The target was sporulation protein YabP from Proteinivoraceae.

Target sequence: MSLEKQRENKEHKLVLTNQKKLEITGIEEVDSFNQEEIILVTFDNDLLAIKGEDLNVKNLSTDVGKVSIEGTVYEIIYAADKDSGKKGKGIIGKLFR

Starting antibody Fv, numbered sequentially along each chain: VH: QVQLVQSGAEVKKPGSSVKVSCKASGGRSRPYNISWVRQAPGQGLEWMGWIFSFTGTTNYAQKFQGRVIITADESSNTAYMELNSLKSEDTAVYYCAKIRLISSGDDNPKLAILFIIWGQGTMVTVSS VL: DIVLTQTPLSLPVSLGDQASISCRSSQSLLDSNGNPGFHWYLQKPGQSPKLLIYKVSNRYSGVPDRFSGSGSGTDFTLKISRVEAEDLGVYFCSQSVSTDDVTFGAGTKLELK

In silico complex, binder last:
Amino acid sequence: MSLEKQRENKEHKLVLTNQKKLEITGIEEVDSFNQEEIILVTFDNDLLAIKGEDLNVKNLSTDVGKVSIEGTVYEIIYAADKDSGKKGKGIIGKLFR
Amino acid sequence: QVQLVQSGAEVKKPGSSVKVSCKASGGRSRPYNISWVRQAPGQGLEWMGWIFSFTGTTNYAQKFQGRVIITADESSNTAYMELNSLKSEDTAVYYCAKIRLISSGDDNPKLAILFIIWGQGTMVTVSS
Amino acid sequence: DIVLTQTPLSLPVSLGDQASISCRSSQSLLDSNGNPGFHWYLQKPGQSPKLLIYKVSNRYSGVPDRFSGSGSGTDFTLKISRVEAEDLGVYFCSQSVSTDDVTFGAGTKLELK
Repeated sequence: MSLEKQRENKEHKLVLTNQKKLEITGIEEVDSFNQEEIILVTFDNDLLAIKGEDLNVKNLSTDVGKVSIEGTVYEIIYAADKDSGKKGKGIIGKLFR
Repeated sequence: QVQLVQSGAEVKKPGSSVKVSCKASGGRSRPYNISWVRQAPGQGLEWMGWIFSFTGTTNYAQKFQGRVIITADESSNTAYMELNSLKSEDTAVYYCAKIRLISSGDDNPKLAILFIIWGQGTMVTVSS
Repeated sequence: DIVLTQTPLSLPVSLGDQASISCRSSQSLLDSNGNPGFHWYLQKPGQSPKLLIYKVSNRYSGVPDRFSGSGSGTDFTLKISRVEAEDLGVYFCSQSVSTDDVTFGAGTKLELK
């Protein structure tokens, strides 16, 4: 039996089923939401935008960092938080609005 | 280690307006989602509204709809609460608080609000 | 409008006592897991409120395990197993079963004798 590597409990994963059900781990918080856009913050403080139609947050467990989203998902976009500093903040805000 | 630092105490006359600021410092550079809650002397807490500072989306408690304006300045990481047409019953300490969205139940919408970090409070006194 | 009614409004205690604070909601706060958007905040004398318990029974970071929350539906309870001086202040229950409607109870003042 080989020595198994330790696994981080804060793994970040996305599982999108049929473009309709999105399950995400490694989420620190929900930044904002509406039926066309949900903006999430990862444990690494990166922004994650989910764009689509009829989006709804069905479950959010902040203790374990899980979120479940239903609706039609069109885009999944990452942006680094360090890129949202003085120079990047305006660009990221425009991109996600 | 984020802190919310509010502007200083104000004394206002009835019919005027007040604008209280709430600057977030420390932590990450991205602006924070902020709620405003007030407390009249010797009384309980009363939610006024919130803002998603990144998008500018606001939601106001029904009692304050039409009198309160909540805004945010992304560049300075500062939220503002403006209360118009002040009355003596608006005398209170006004708090800002960083909100965190959590699951609230099985009904749609599925999100609720926690106030996880609070500013020091701003006393607003309305007297003639 | 969801109204939260706290009892008692004043709770005199001695240090080391167990304390129990009740909060009743005018509407059932349903959640399929029994953990609706019902919370407790503590405001110590001269300080801002601070989150204590969220979703009925979850202690927020840094909250001692002598604090426990329980309840379901319309009836919720905060218990302190052994009151310490730092626990004195006003306890507020709160509900936020949606982002559109946040309400607080009137508060329970935990005070010495």

All structures and binding outcomes here were predicted, and none was checked by experiment.

The first round, heavy-chain F52H in CDR-H2, came out behind the starting design in the prediction. Phe52 had rested against the target's Ser32 and Phe33. The histidine variant could not be placed reliably on the target, so its contacts were unknown, though a more polar ring may have been a poor neighbor for Phe33. The starting design remained the template.

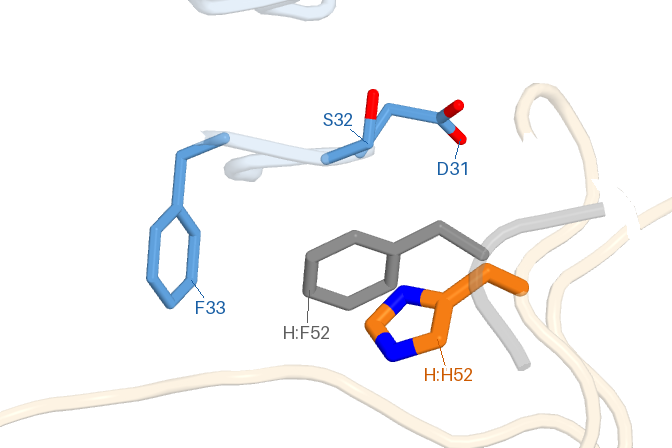
Heavy-chain F52H beside target Asp31, Ser32 and Phe33, with the old side chain in gray, the new one in orange and target residues in blue. Throughout, dashed lines are the polar contacts of just the one model drawn; the description keeps to bonds found in a majority of the models.

Heavy-chain S103M, in CDR-H3, made the design more likely to bind, by the model. Serine had reached only the target's Leu60, whereas methionine lay against Val57, Asn59 and Leu60. Its long, flexible side chain probably covered nonpolar surface on this strand that serine had left open. This variant became the template.

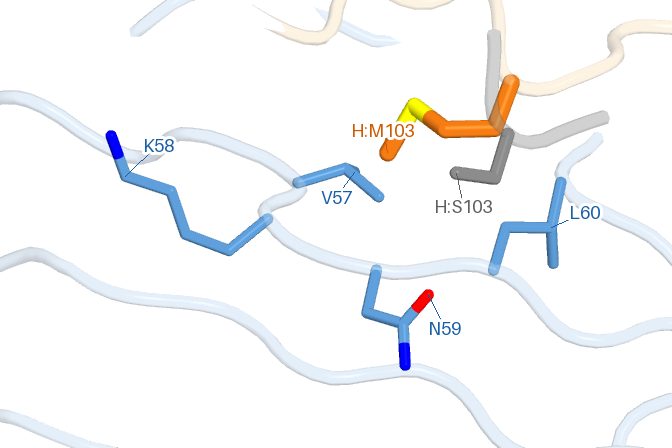
Heavy-chain S103M with target Val57, Lys58, Asn59 and Leu60.

With heavy-chain T55L, in CDR-H2, the design came out ahead in the prediction. Threonine had only grazed the target's Ser32, Glu37 and Ile39. Leucine settled against those residues and also reached Phe33, suggesting that there had been room for a larger hydrophobic group. Leu55 joined Met103 in the template.

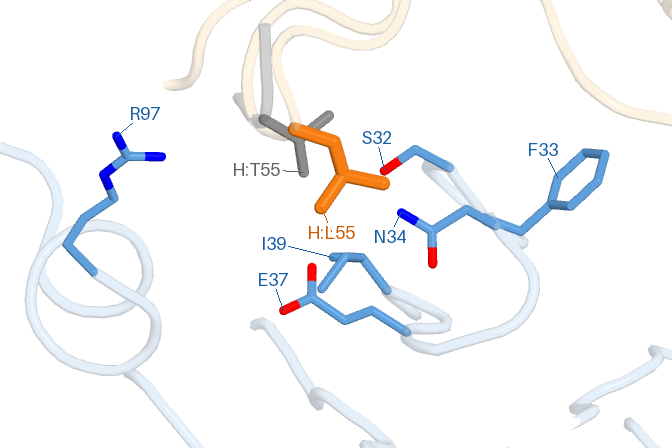
Heavy-chain T55L among target Ser32, Phe33, Glu37 and Ile39.

Next door, heavy-chain F54Y left the predicted chance of binding about where it was. Phe54 had touched the target's Ile39 and Ile92. Tyrosine kept those contacts, added Phe96 and hydrogen-bonded to the backbone of Ile92 and Phe96. Meanwhile, heavy-chain Ser29 lost its hydrogen bond to target Ser84, and heavy-chain Arg30 let go of Leu47 and Asp81. The gains and losses may have canceled, and the template kept Phe54.

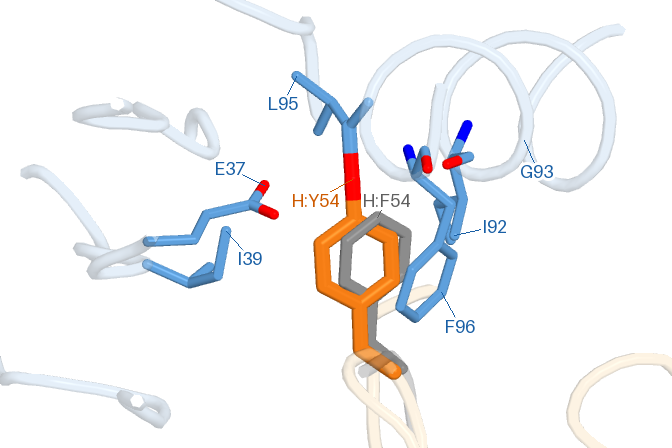
Heavy-chain F54Y near target Ile39, Ile92 and Phe96.

Heavy-chain L55F finished level with the template in the prediction. Phenylalanine met the same target residues as leucine, namely Ser32, Phe33, Glu37 and Ile39, while the bond from heavy-chain Ser29 to target Ser84 disappeared. The site apparently accepted a ring without rewarding the extra bulk, and leucine stayed.

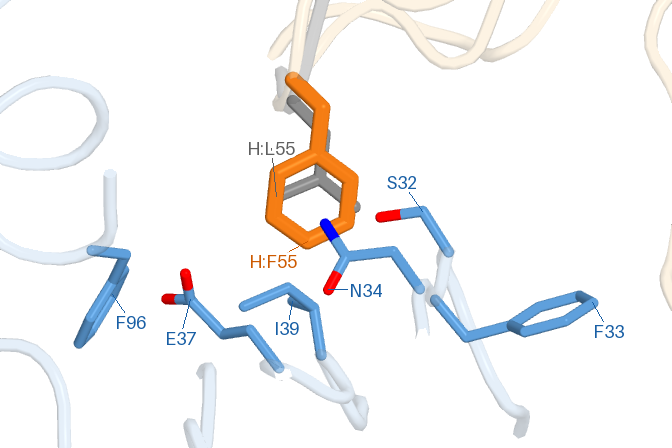
Heavy-chain L55F with target Ser32, Phe33, Glu37 and Ile39.

In CDR-H1, heavy-chain S29Y was about as likely to bind as the template, by the model. Serine's hydrogen bond to target Ser84 gave way to a glancing contact with Asn45, and the pose shifted. Heavy-chain Arg30 traded Asp81 and Leu47 for a salt bridge with Glu28, heavy-chain Pro31 came against Asp31 and Leu47, and heavy-chain Arg100 lost its bond to the Glu28 backbone. The interface seemed to have rearranged without net benefit, and the swap was dropped.

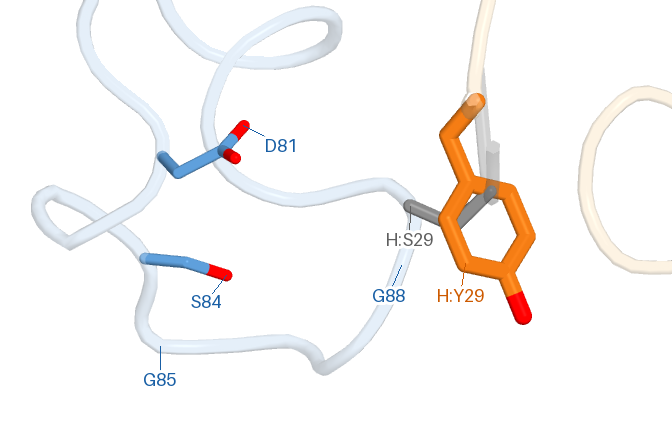
Heavy-chain S29Y with target Asp81, Ser84, Gly85 and Gly88.

Heavy-chain N33H, also in CDR-H1, fell behind in the prediction. Asparagine had hydrogen-bonded to the backbone of target Asp31. Histidine bonded to that residue's side chain instead and pressed against Asp31 and Ser32, while heavy-chain Ser29 and Arg100 lost their bonds to Ser84 and the Glu28 backbone. The ring may have been too bulky to preserve a useful backbone contact. The template kept Asn33.

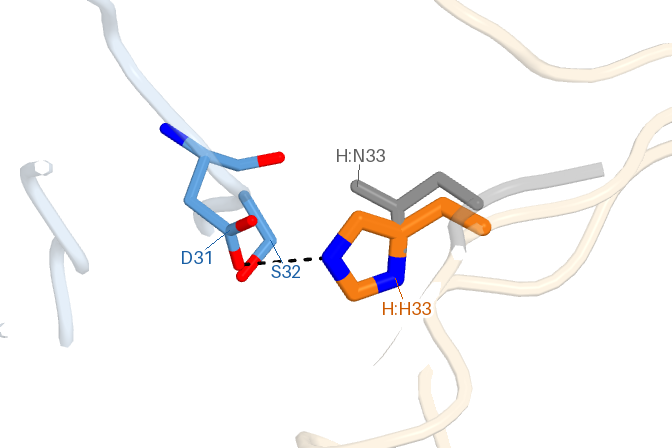
Heavy-chain N33H beside target Asp31 and Ser32.

The model judged heavy-chain L55Q less likely to bind. Glutamine still touched the target's Ser32 and formed hydrogen bonds with the side chain and backbone of Glu37, but it gave up leucine's contacts with Phe33 and Ile39. The bond from heavy-chain Ser29 to Ser84 went too, as it had in neutral rounds. The likelier cause was that polar bonds did not repay the lost hydrophobic contact, and Leu55 was retained.

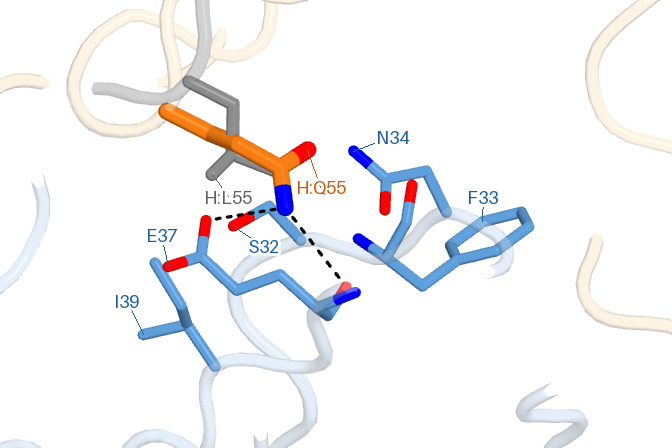
Heavy-chain L55Q with target Ser32, Phe33, Glu37 and Ile39.

Heavy-chain R28S, in CDR-H1, made no real difference to the prediction. Arginine had leaned on and hydrogen-bonded to the target's Asn45, whereas serine merely brushed Asn45 and Asp81. Heavy-chain Ser29, Arg30 and Arg100 also lost polar links to Ser84, Asp81 and Glu28, respectively. These contacts appeared dispensable in this pose, but with nothing gained, the template was unchanged.

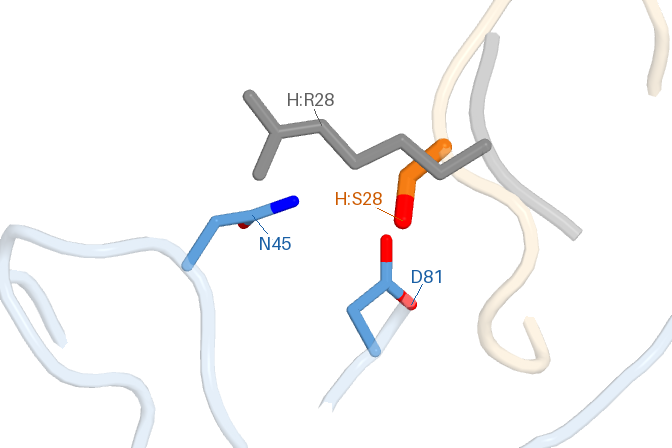
Heavy-chain R28S near target Asn45 and Asp81.

The heavy-chain N33S round came out ahead in the prediction. Serine kept asparagine's hydrogen bond to the backbone of target Asp31, and the pose shifted around it. On the heavy chain, Arg28 gained a salt bridge with Asp31, Lys98 gained one with Glu29, and the Ser29 backbone bonded to Asp81, while Arg30 released Val41, Asn45 and Asp81. Given the histidine result, a small side chain here probably helped the loops seat against the target's acidic strand. Ser33 was carried into the template.

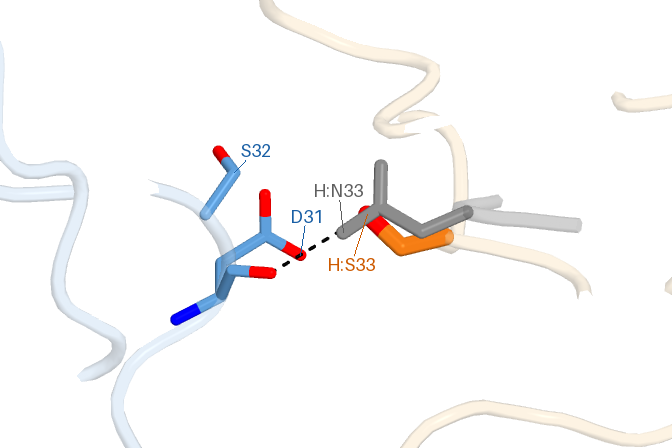
Heavy-chain N33S beside target Asp31 and Ser32.

Against this new template, heavy-chain R28W was less likely to bind, by the model. Tryptophan spread across the target's Val41, Asn45, Asp46, Leu47 and Asp81 but gave up arginine's salt bridge with Asp31, which heavy-chain Arg30 took over. Heavy-chain Ser29 lost its bond to the Asp81 backbone, and heavy-chain Arg100 lost contact with Glu29. Since serine had been tolerated here in the earlier pose, the ring's bulk may have mattered as much as the missing charge. Arg28 stayed.

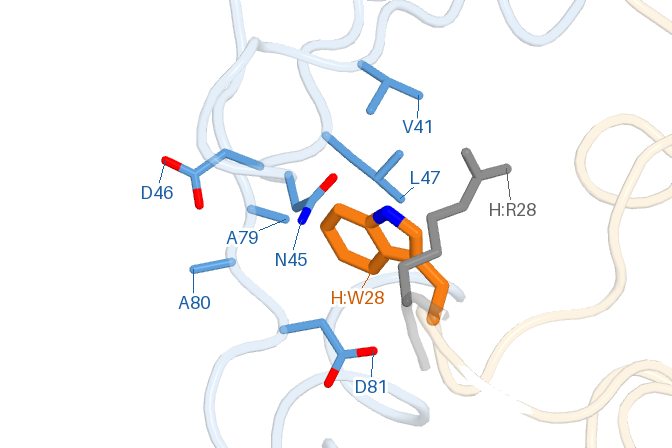
Heavy-chain R28W with target Val41, Asn45, Asp46, Leu47 and Asp81.

Heavy-chain P109H, in CDR-H3, came out behind in the prediction. Proline had scarcely reached the target's Lys58. Histidine lay against it and hydrogen-bonded to its backbone, although heavy-chain Ser29 lost its bond to the Asp81 backbone. The local contacts did not explain the decline. Proline's rigidity may have helped shape this long loop, and it remained in the template.

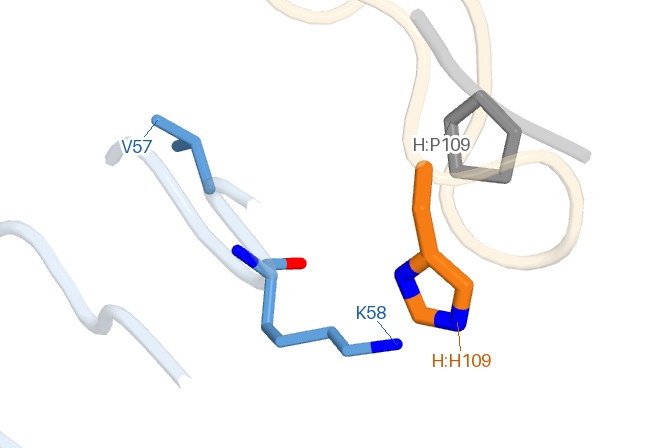
Heavy-chain P109H near target Val57 and Lys58.

The swap to leucine in heavy-chain F52L left the design far less likely to bind, by the model. Leucine still touched the target's Ser32 and Phe33, as phenylalanine had. Elsewhere, heavy-chain Ser29 lost its hydrogen bonds with Asp81, while heavy-chain Arg30 gained salt bridges with Glu29 and Asp31 and heavy-chain Thr57 bonded to the Phe33 backbone. Together with the histidine result, this suggested that the site needed a flat, nonpolar ring. Phe52 was kept.

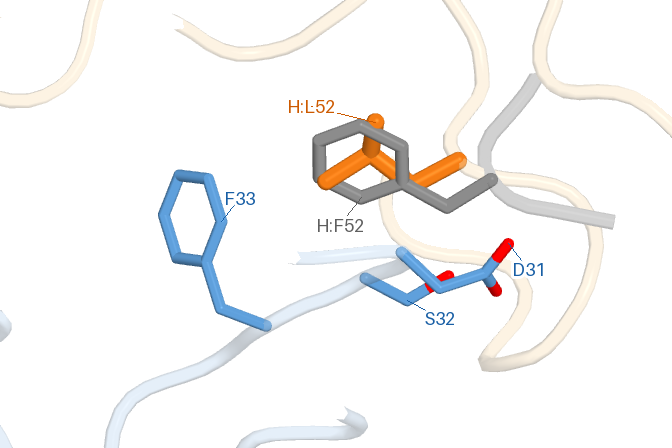
Heavy-chain F52L with target Asp31, Ser32 and Phe33.

Heavy-chain L101V, in CDR-H3, trailed the template in the prediction. Both side chains touched the target's Val30 and Phe33, and no other contacts changed, so the contacts alone offered no reason. The shorter valine may have filled this hydrophobic space less snugly. The template kept Leu101.

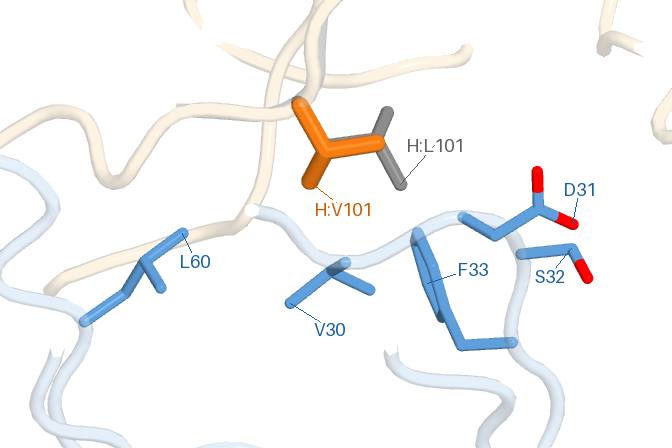
Heavy-chain L101V with target Val30, Phe33 and Leu60.

With heavy-chain L55N, the design fell far behind in the prediction. Leucine's close fit with the target's Ser32, Phe33, Glu37 and Ile39 dwindled to faint contacts with Ser32, Asn34 and Glu37. Heavy-chain Phe54 picked up Ile92, which evidently did not compensate. Asparagine was polar like glutamine but lacked its reach to bond with Glu37, which may explain the heavier cost. The swap was discarded.

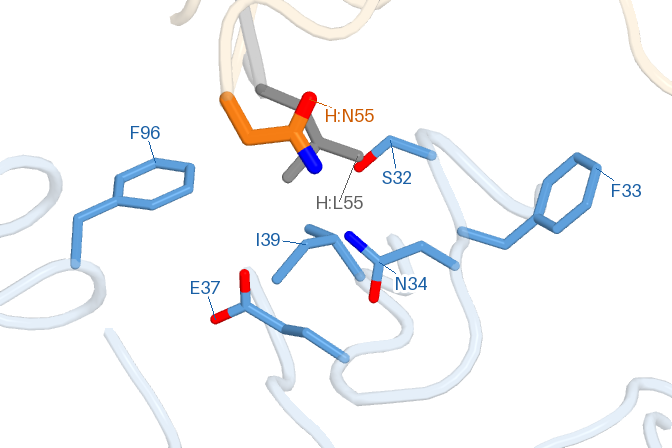
Heavy-chain L55N among target Ser32, Phe33, Asn34, Glu37 and Ile39.

Heavy-chain F52H, now tried with Ser33, Leu55 and Met103 in place, was far less likely to bind than the template, by the model. Phenylalanine had sat against the target's Ser32 and Phe33, and the histidine variant again yielded no trustworthy placement. The improvements elsewhere had apparently not eased the need for Phe52, which stayed.

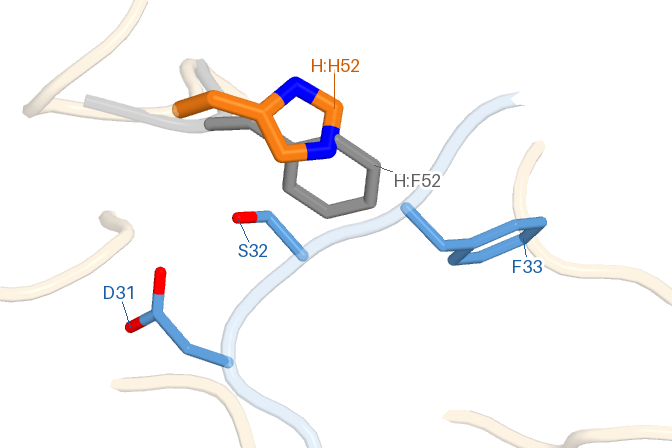
Heavy-chain F52H, laid onto the template's pose, with target Asp31, Ser32 and Phe33.

The best design overall carried heavy-chain N33S/T55L/S103M. It came out far ahead of the starting design in the prediction, and its interface was modelled with confidence.

Final sequence: VH: QVQLVQSGAEVKKPGSSVKVSCKASGGRSRPYSISWVRQAPGQGLEWMGWIFSFLGTTNYAQKFQGRVIITADESSNTAYMELNSLKSEDTAVYYCAKIRLIMSGDDNPKLAILFIIWGQGTMVTVSS VL: DIVLTQTPLSLPVSLGDQASISCRSSQSLLDSNGNPGFHWYLQKPGQSPKLLIYKVSNRYSGVPDRFSGSGSGTDFTLKISRVEAEDLGVYFCSQSVSTDDVTFGAGTKLELK

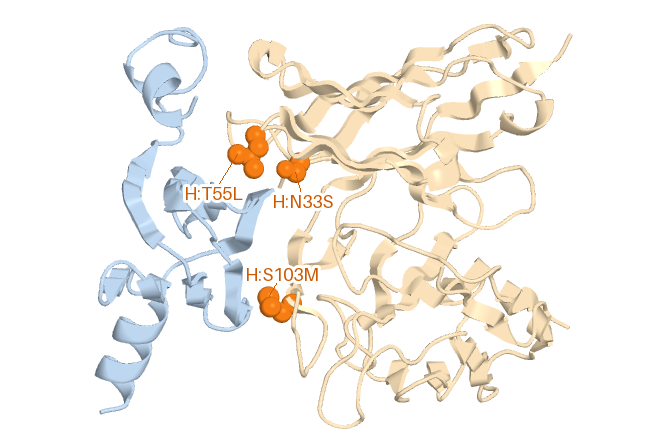
The whole final complex, with the target in pale blue, the binder in pale orange and the side chains that differ from the start as orange spheres.

Above all, the predictions favored well-fitted hydrophobic side chains around the target's Phe33, which was met by heavy-chain Phe52, Leu55, Leu101 and Leu111 and by light-chain Thr99. On the heavy chain, position 52 preferred phenylalanine, position 55 a sizable nonpolar group such as leucine or phenylalanine, and position 101 leucine over valine. Position 54 accepted phenylalanine or tyrosine beside target Ile39 and Phe96, and position 103 benefited from methionine's reach along Val57, Asn59 and Leu60.

The target's acidic Glu28, Glu29 and Asp31 were paired in the model with heavy-chain Arg100, Lys98 and Arg28, respectively, though only Arg28 was varied. Beside them, heavy-chain position 33 did best with a small serine bonded to the Asp31 backbone. The predictions disfavored heavy-chain swaps that put an amide at 55, a bulky ring at 28 or 33, histidine or leucine at 52, or histidine in place of Pro109. Extra hydrogen bonds or broader contact often brought no predicted gain, whereas extending nonpolar side chains onto uncovered hydrophobic surface did.